# A nanobody against the UPF0102 protein DRQ17_01990

The target was DRQ17_01990, a bacterial protein of the UPF0102 family. The site in question comprised a stretch of strand and loop together with a neighbouring helical surface.

Target sequence: MVHAPYTGGHSDLSPKYRDIGEKTAVDFLLKKGYKILEKNFRFGKLEVDIIALKNDTIVFVEVKRREKSDFGSPEEFVDARKQRRVMKVAKFYMSRNGLFDTHHVRFDVISITGEEILHIEGAYREH

Starting nanobody (VHH): QVQLQESGGGLEQPGGSLRLSCATSGVDISDFFSGWYRQAPGKQRELVATFRSIGLTKYADFVEGRFTISRDNAKNTVYLQMNGLRPEDTAVYYCHAEYLEEDADEPNVYWGQGTQVTVSS

Modelled complex:
């Protein structure tokens, strides 16, 4: 089973999240029965906000915050370049952890507008 | 240029402990997949442990819970805490790191020069 010691770059008196949106998204996912595998996962210049697990699916999550008055589509927060970068990280992550044979991959977006949370499961996919 | 330098090897008795360090320069180690490999005389180099961010840590079966990989981002250093040492742990231990450039299709791979661990019988 995965052990995940956290040795972040923040002081012990600081939040362990990059920002409040990430904390909100993690709490939301935990309540929906996800297991959090990674927060602020970085590989080179590439970053994924949250990597999570539910059942047999590894989920790569991007978190976006908007002003409460914004009404745009949540999918507009992850453009094609960002999608390709996340998919590249996912390929490496799944390969190095030996997960391709046993797990599915899904790409989600969590959009936070004020106190509202929109979770878009399978927001994009590789073809 | 990326440089990895191992330290902390040495001679120990069975059941003893050692802590290996891999000091990294030229990059921020938090951007890398990092790990430890070992190579005993006449054998192939084999994975010991890999460390990624705060998620998955993977250990070879022979570790049997005795070793722990960790990272201190402020010191740009990766560690391998080795407890319960056995004679069969005798090997040169290598720090390993991979870094993926934004436009590259495959990661760059880096190795340290190795540090000798010897466990007497």
């Amino acid at each position: 089973m995965v052990h995940a010691p956290y040795t972040g770059g923040h002081s012990d008196l600081s939040p362990k999240y990059r920002d409040i949106g990430e904390k909100t998204a993690v709490d939301f996912l935990l309540k929906k029965g996800y297991k959090i595998l990674e927060k602020n996962f970085r590989f080179g210049k590439l970053e994924v906000d949250i990597i999570a697990l539910k059942n047999d699916t590894i989920v790569f999550v991007e978190v976006k915050r908007r002003e409460k008055s914004d009404f745009g589509s949540p999918e507009e927060f992850v453009d094609a370049r960002k999608q390709r970068r996340v998919m590249k990280v996912a390929k490496f992550y799944m390969s190095r952890n030996g997960l391709f044979d046993t797990h599915h991959v899904r790409f989600d977006v969590i959009s936070i507008t004020g106190e509202e949370i929109l979770h878009i499961e399978g927001a994009y996919r590789e073809h | 240029q990326v440089q990895l330098q191992e330290s902390g090897g040495g001679l120990e008795q069975p059941g003893g402990s050692l802590r290996l360090s891999c000091a990294t320069s030229g990059v921020d180690i938090s951007d890398f997949f990092s790990g430890w490999y070992r190579q005993a005389p006449g054998k192939q180099r084999e994975l010991v442990a890999t460390f990624r961010s705060i998620g998955l840590t993977k250990y070879a079966d022979f570790v049997e819970g005795r070793f722990t990989i960790s990272r201190d981002n402020a010191k740009n250093t990766v560690y391998l805490q080795m407890n319960g040492l056995r004679p069969e742990d005798t090997a040169v231990y290598y720090c390993h790191a991979e870094y993926l450039e934004e436009d590259a299709d495959e990661p760059n791979v880096y190795w340290g020069q190795g540090t000798q661990v010897t466990v007497s019988s």

The structures, and the effect of every substitution, were predicted by computation rather than measured. Residues are numbered sequentially along each chain, not by an antibody scheme, and all substitutions were in the binder.

## The three CDR loops

The first step, Gly55Lys/Asp103Leu, ranked about level with the starting design. It added a positive charge to CDR2 and removed a negative one from CDR3. Neither design could be placed reliably on the target, so there were no contacts to interpret, and the start remained the current lead.

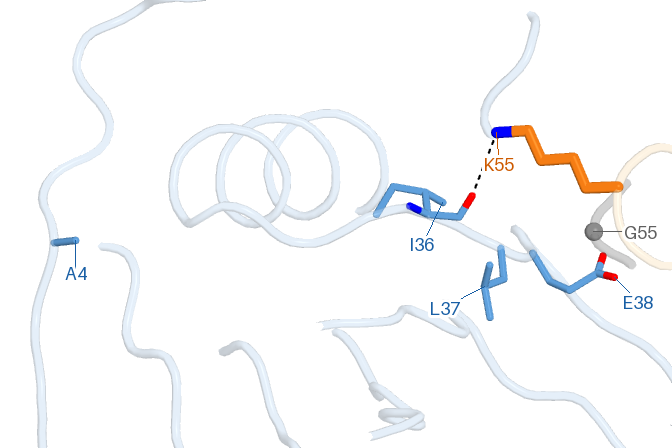
Gly55Lys near target Ala4, Ile36, Leu37 and Glu38, with the old residue in gray, the new one in orange and target residues in blue. Only one of the repeated predictions is pictured each time, with dashes for its possible hydrogen bonds; the description keeps to bonds found in a majority of the models.

Arg52Leu/Asp103Glu/Pro107Val ranked worse. CDR2 lost a charge, while CDR3 gained a longer acid and gave up a proline. The binder's placement was still uncertain, so contacts could not explain the drop.

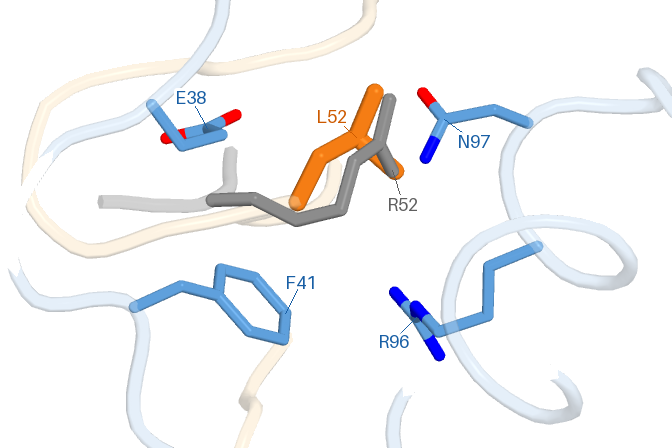
Arg52Leu with target Glu38, Phe41, Arg96 and Asn97.

Next came Asp31Gln/Ile54Asn/Pro107Asp, which also ranked worse than the start. It put amides in CDR1 and CDR2 and an acid in CDR3, again without producing a trustworthy interface.

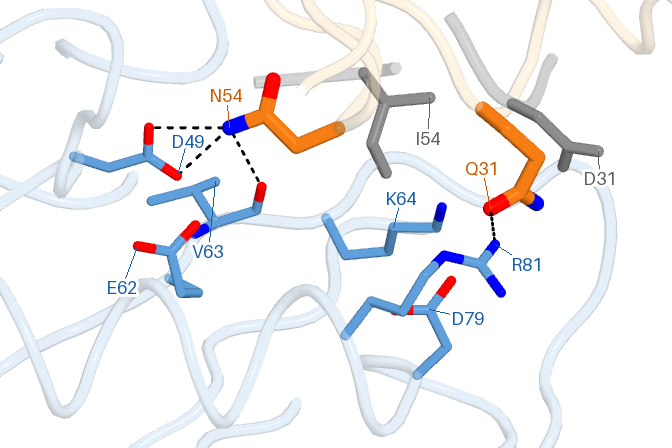
Ile54Asn and Asp31Gln, with the old binder laid onto the new pose, near target Asp49, Glu62, Lys64, Asp79 and Arg81.

## CDR1 and the target loop around Gly44

Asp31Arg/Ile54Pro ranked better and became the current lead. The binder now had a defined position. Its Arg31 lay against target Arg42 and Gly44, hydrogen-bonded to the Gly44 backbone through both main chain and side chain, and formed a salt bridge with target Glu47. That acid may have offset the like charge of target Arg42 nearby. Binder Pro54 made no consistent contact, but it could have stiffened CDR2, so neither substitution can take sole credit.

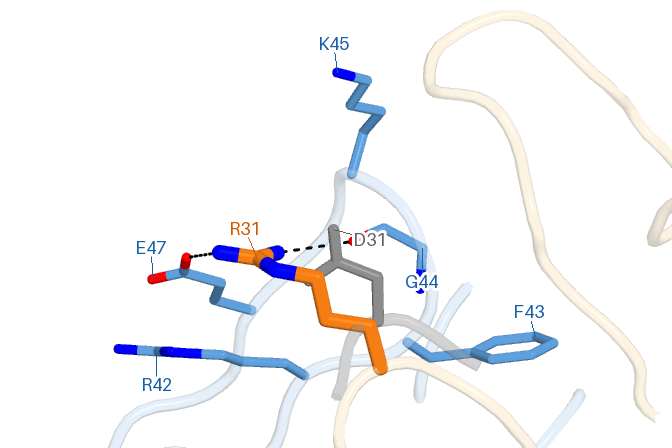
Asp31Arg beside target Arg42, Phe43, Gly44, Lys45 and Glu47.

With Arg31Lys/Tyr99Glu/Pro107Val, the design ranked far worse, and its placement became uncertain again. In the current lead, binder Tyr99 covered target Gly44 and Lys45, and binder Pro107 rested against target Phe43 and Phe92. Replacing both rings probably cost well-fitted surface, and lysine cannot reproduce all of arginine's hydrogen bonding. Any of these changes could have been responsible.

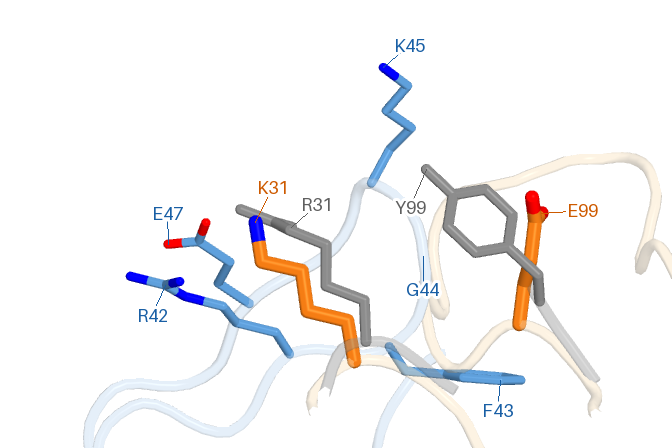
Arg31Lys and Tyr99Glu, with the variant laid onto the earlier design's pose, beside target Arg42, Phe43, Gly44, Lys45 and Glu47.

The step to Arg31Ala/Phe33Leu/Glu101Asp ranked worse and likewise left no dependable pose. Alanine removed the side chain that had reached target Glu47. Leucine replaced a ring that had sat against target Phe43, Phe92 and Arg96. Binder Glu101 had only grazed target Lys45, which made the CDR1 substitutions the likelier causes.

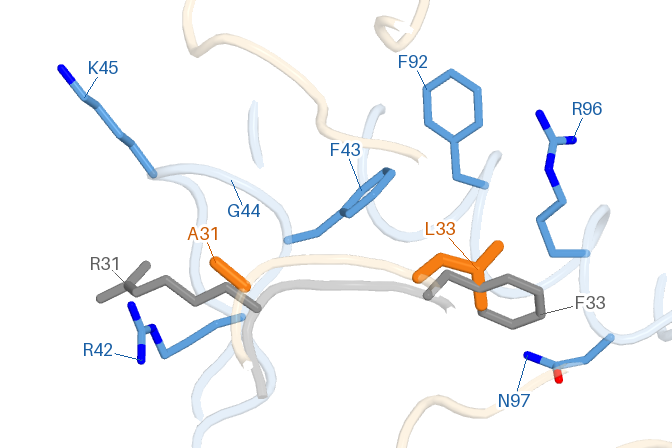
Arg31Ala and Phe33Leu with target Arg42, Phe43, Gly44, Phe92 and Arg96.

## The CDRs along the target's helical surface

Glu102Asp/Val109Gln ranked better, and both substitutions were carried forward. Binder Glu102 had formed salt bridges with target Arg81 and Arg85. The shorter aspartate kept the Arg85 bridge and the contact with target Lys45, and its backbone gained a hydrogen bond to target Lys88. Binder position 109 had no persistent contact before or after. Elsewhere, binder Arg52 now leaned on target Arg96 and hydrogen-bonded to its backbone, binder Ser53 met target Phe41, and binder Phe33 left target Phe92. The gain may therefore have reflected a resettling of the whole interface.

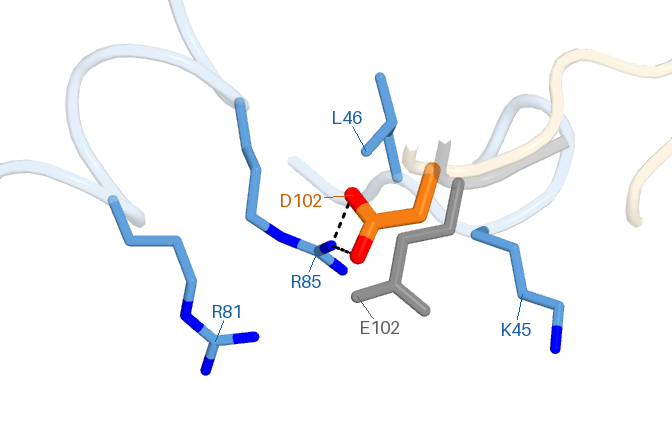
Glu102Asp among target Lys45, Leu46, Arg81 and Arg85.

Phe33Glu/Leu56Tyr ranked worse than the current lead. Binder Phe33 had nestled against target Phe41, Phe43 and Arg96, whereas glutamate offered only a salt bridge to Arg96, apparently a poor exchange on so aromatic a surface. At binder position 56, leucine had touched target Tyr93 and Asn97, but tyrosine retained only Asn97, which may also have contributed.

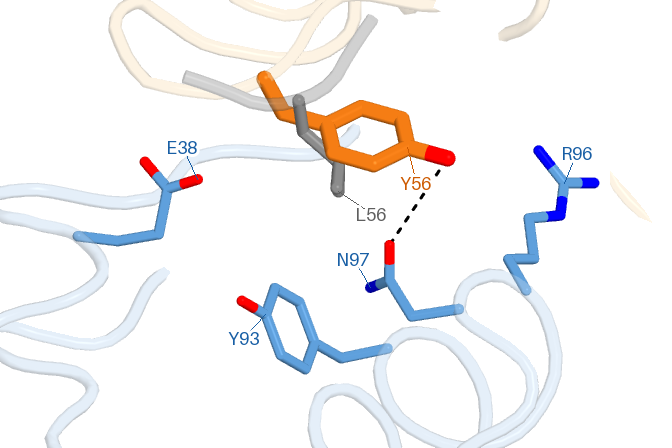
Leu56Tyr near target Glu38, Tyr93, Arg96 and Asn97.

Leu56Asn/Leu100Ile/Asp105Glu earned a better ranking and took over as the current lead. Binder Asn56 traded leucine's packing for a hydrogen bond to target Asn97, a natural pairing of amides. Binder Ile100 kept leucine's contacts with target Phe43, Leu46, Lys88 and Phe92, along with the main-chain hydrogen bond to target Lys45. Either acid at binder position 105 merely brushed target Lys91 and Phe92. The new hydrogen bond was the most visible difference, though it was not tested alone.

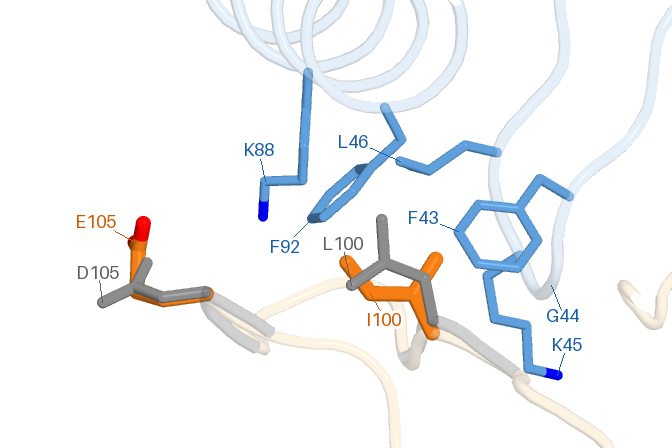
Leu100Ile and Asp105Glu with target Phe43, Lys45, Leu46, Lys88 and Phe92.

After Phe33Ser/Ile100Leu/Asp102Ile, the ranking was worse. Serine gave up the ring's packing and hardly reached target Phe43. In the current lead, binder Asp102 paired with both target Arg81 and Arg85. Isoleucine lay against target Lys45, Leu46 and Arg85 and made a backbone hydrogen bond to target Lys88, but could form no salt bridge. Restoring leucine at binder position 100 changed no contacts, so the lost ring and lost charge were the more plausible causes.

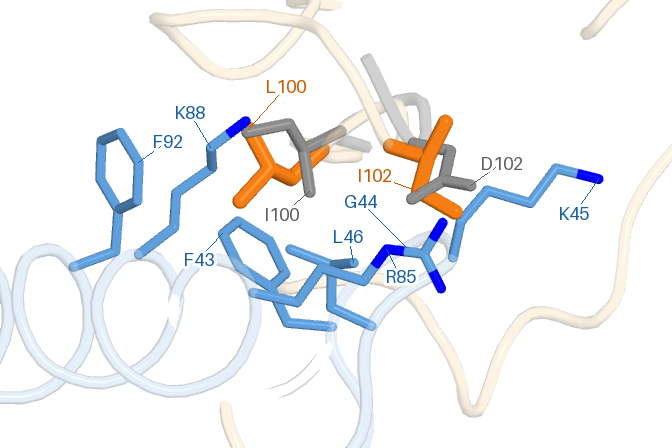
Ile100Leu and Asp102Ile with target Phe43, Lys45, Leu46, Arg85, Lys88 and Phe92.

## Rim and centre of the interface

Arg31Met/Arg52Leu/Gly55Ala ranked better, and all three substitutions were kept. Binder Met31 preserved the packing and main-chain hydrogen bond with target Gly44, losing the salt bridge to target Glu47 but also the close approach to target Arg42. Binder Leu52 still lay against target Arg96, without the hydrogen bond. Binder Ala55 skimmed target Leu37 and Glu38, and binder Lys58 gained contact with target Asn97.

Removing arginines that faced target arginines may have relieved repulsion. Arg52Leu had also appeared in the second step, which ranked worse, but with different companions and no settled pose.

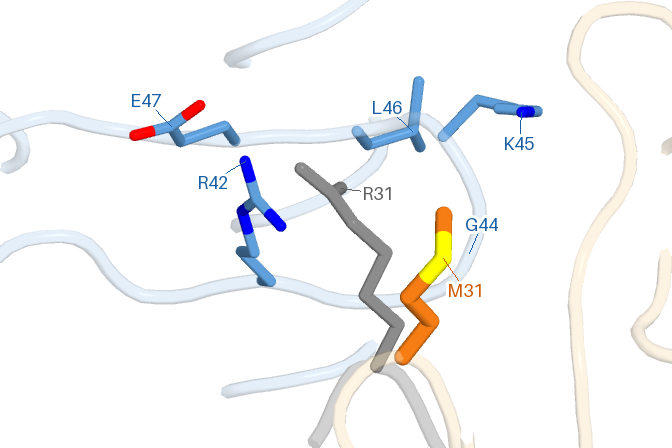
Arg31Met beside target Arg42, Gly44, Lys45, Leu46 and Glu47.

In CDR3, Glu98Trp/Asp102Arg ranked far worse, and the binder could no longer be placed with confidence. Binder Glu98 had touched target Phe43 and paired with target Arg96, while binder Asp102 had paired with target Arg81 and Arg85. Swapping one acid for a bulky ring and the other for a cation probably spoiled the charge match with this basic surface.

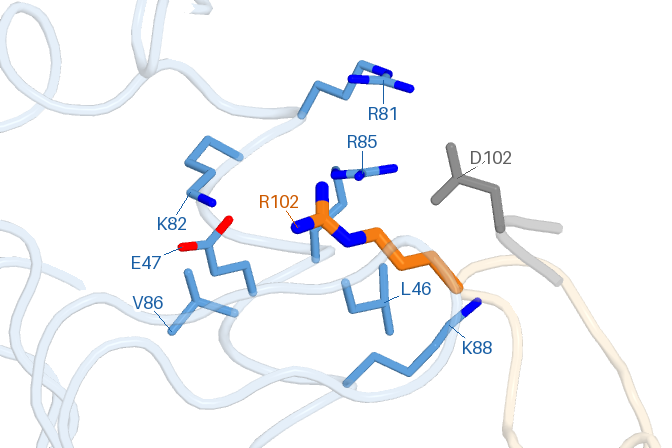
Asp102Arg, with the variant laid onto the earlier design's pose, near target Leu46, Arg81, Lys82, Arg85 and Lys88.

In CDR2, Ala55Glu/Asn56Gln also ranked far worse. The longer glutamine contacted target Tyr93 and Asn97 and moved its hydrogen bond from Asn97 to Tyr93. Binder Glu55 made only glancing contact but brought an acid near target Glu38. Binder Ser53 lost its packing against target Phe41, and binder Asp102 its backbone hydrogen bond to target Lys88. Repulsion or extra length may have shifted the binder, although the local contacts did not explain so large a fall.

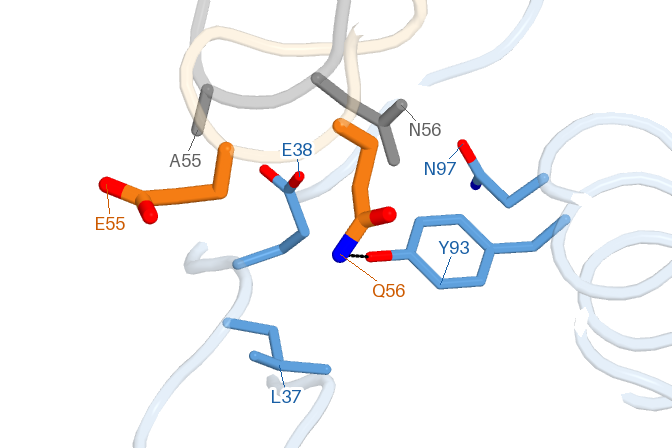
Asn56Gln and Ala55Glu with target Leu37, Glu38, Tyr93 and Asn97.

Ile100Phe/Glu105Gln produced a far worse ranking than the current lead. Binder Phe100 contacted target Phe43, Leu46 and Lys88 and made a main-chain hydrogen bond to target Lys45, but it lacked isoleucine's contact with target Phe92. Binder Phe33 now met that ring, while binder Leu52 parted from target Arg96, suggesting that the larger side chain had forced a rearrangement. Binder Gln105 lost its light contact with target Lys91 and Phe92, and removing a negative charge there may have mattered too.

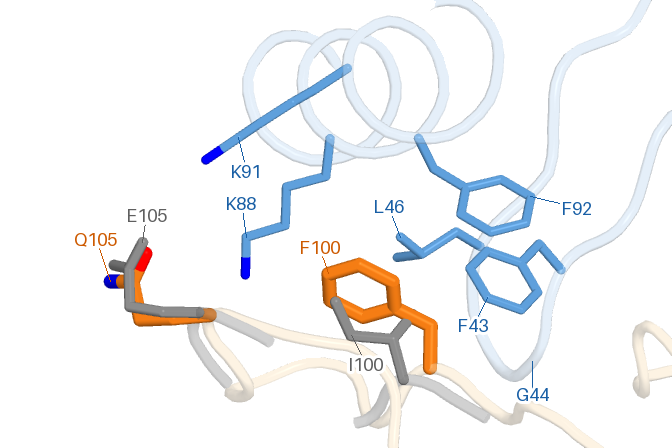
Ile100Phe and Glu105Gln with target Phe43, Leu46, Lys88, Lys91 and Phe92.

Met31Trp/Lys58Ser left the ranking essentially unchanged, and the current lead stood. Tryptophan kept the main-chain hydrogen bond to target Gly44 and spread onto target Arg42 and Lys45, while serine lost lysine's contact with target Asn97. Either both changes mattered little or they cancelled.

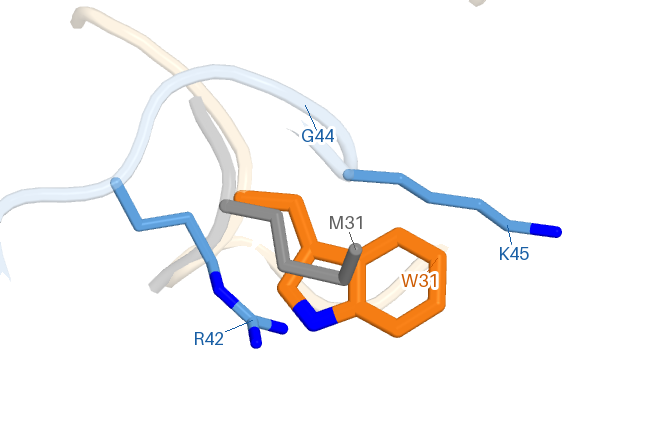
Met31Trp against target Arg42, Gly44 and Lys45.

## The interface as a whole

The best design was the one reached with Arg31Met/Arg52Leu/Gly55Ala. Relative to the start it carried Asp31Met/Arg52Leu/Ile54Pro/Gly55Ala/Leu56Asn/Leu100Ile/Glu102Asp/Asp105Glu/Val109Gln. It ranked far better than the start, and its interface was predicted with confidence.

Final sequence: QVQLQESGGGLEQPGGSLRLSCATSGVDISMFFSGWYRQAPGKQRELVATFLSPANTKYADFVEGRFTISRDNAKNTVYLQMNGLRPEDTAVYYCHAEYIEDDAEEPNQYWGQGTQVTVSS

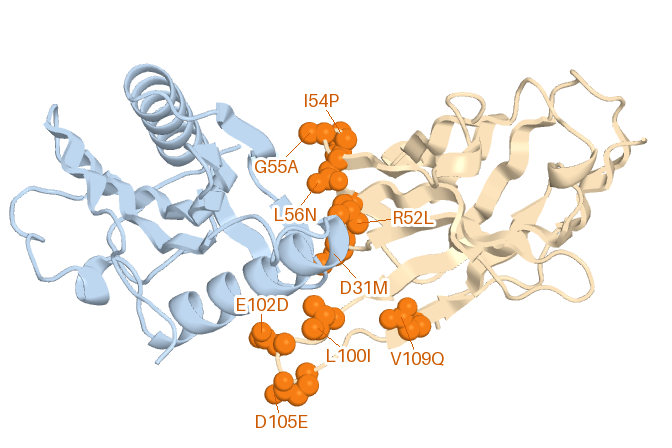
The final complex, with the target in pale blue, the binder in pale orange and side chains that differ from the start as orange spheres.

The predictions favor a binder that covers the target's Phe41, Phe43, Leu46 and Phe92 with nonpolar side chains: here an aromatic ring at binder position 33, a branched aliphatic residue at 100 and proline at 107. Around these they favor acids facing the basic helical surface, with binder Glu98 at target Arg96, binder Asp102 at target Arg81 and Arg85, and binder Glu106 at target Lys91.

At the target's Gly44 loop, the favored arrangement uses the ring of binder Tyr99 and a main-chain hydrogen bond from binder position 31, which arginine, methionine and tryptophan all supplied. In CDR2 it uses short polar side chains, with binder Ser53 bonding to target Glu38 and binder Asn56 to target Asn97, plus an uncharged binder Leu52 against target Arg96.

The predictions argue against losing the rings at binder positions 33, 99 and 107, removing the CDR3 acids that face the helical surface, adding bulk at 56 or 100, or placing an acid at 55. These preferences were inferred from grouped substitutions, and those for binder Ser53 and Glu106 rest on modelled contacts alone.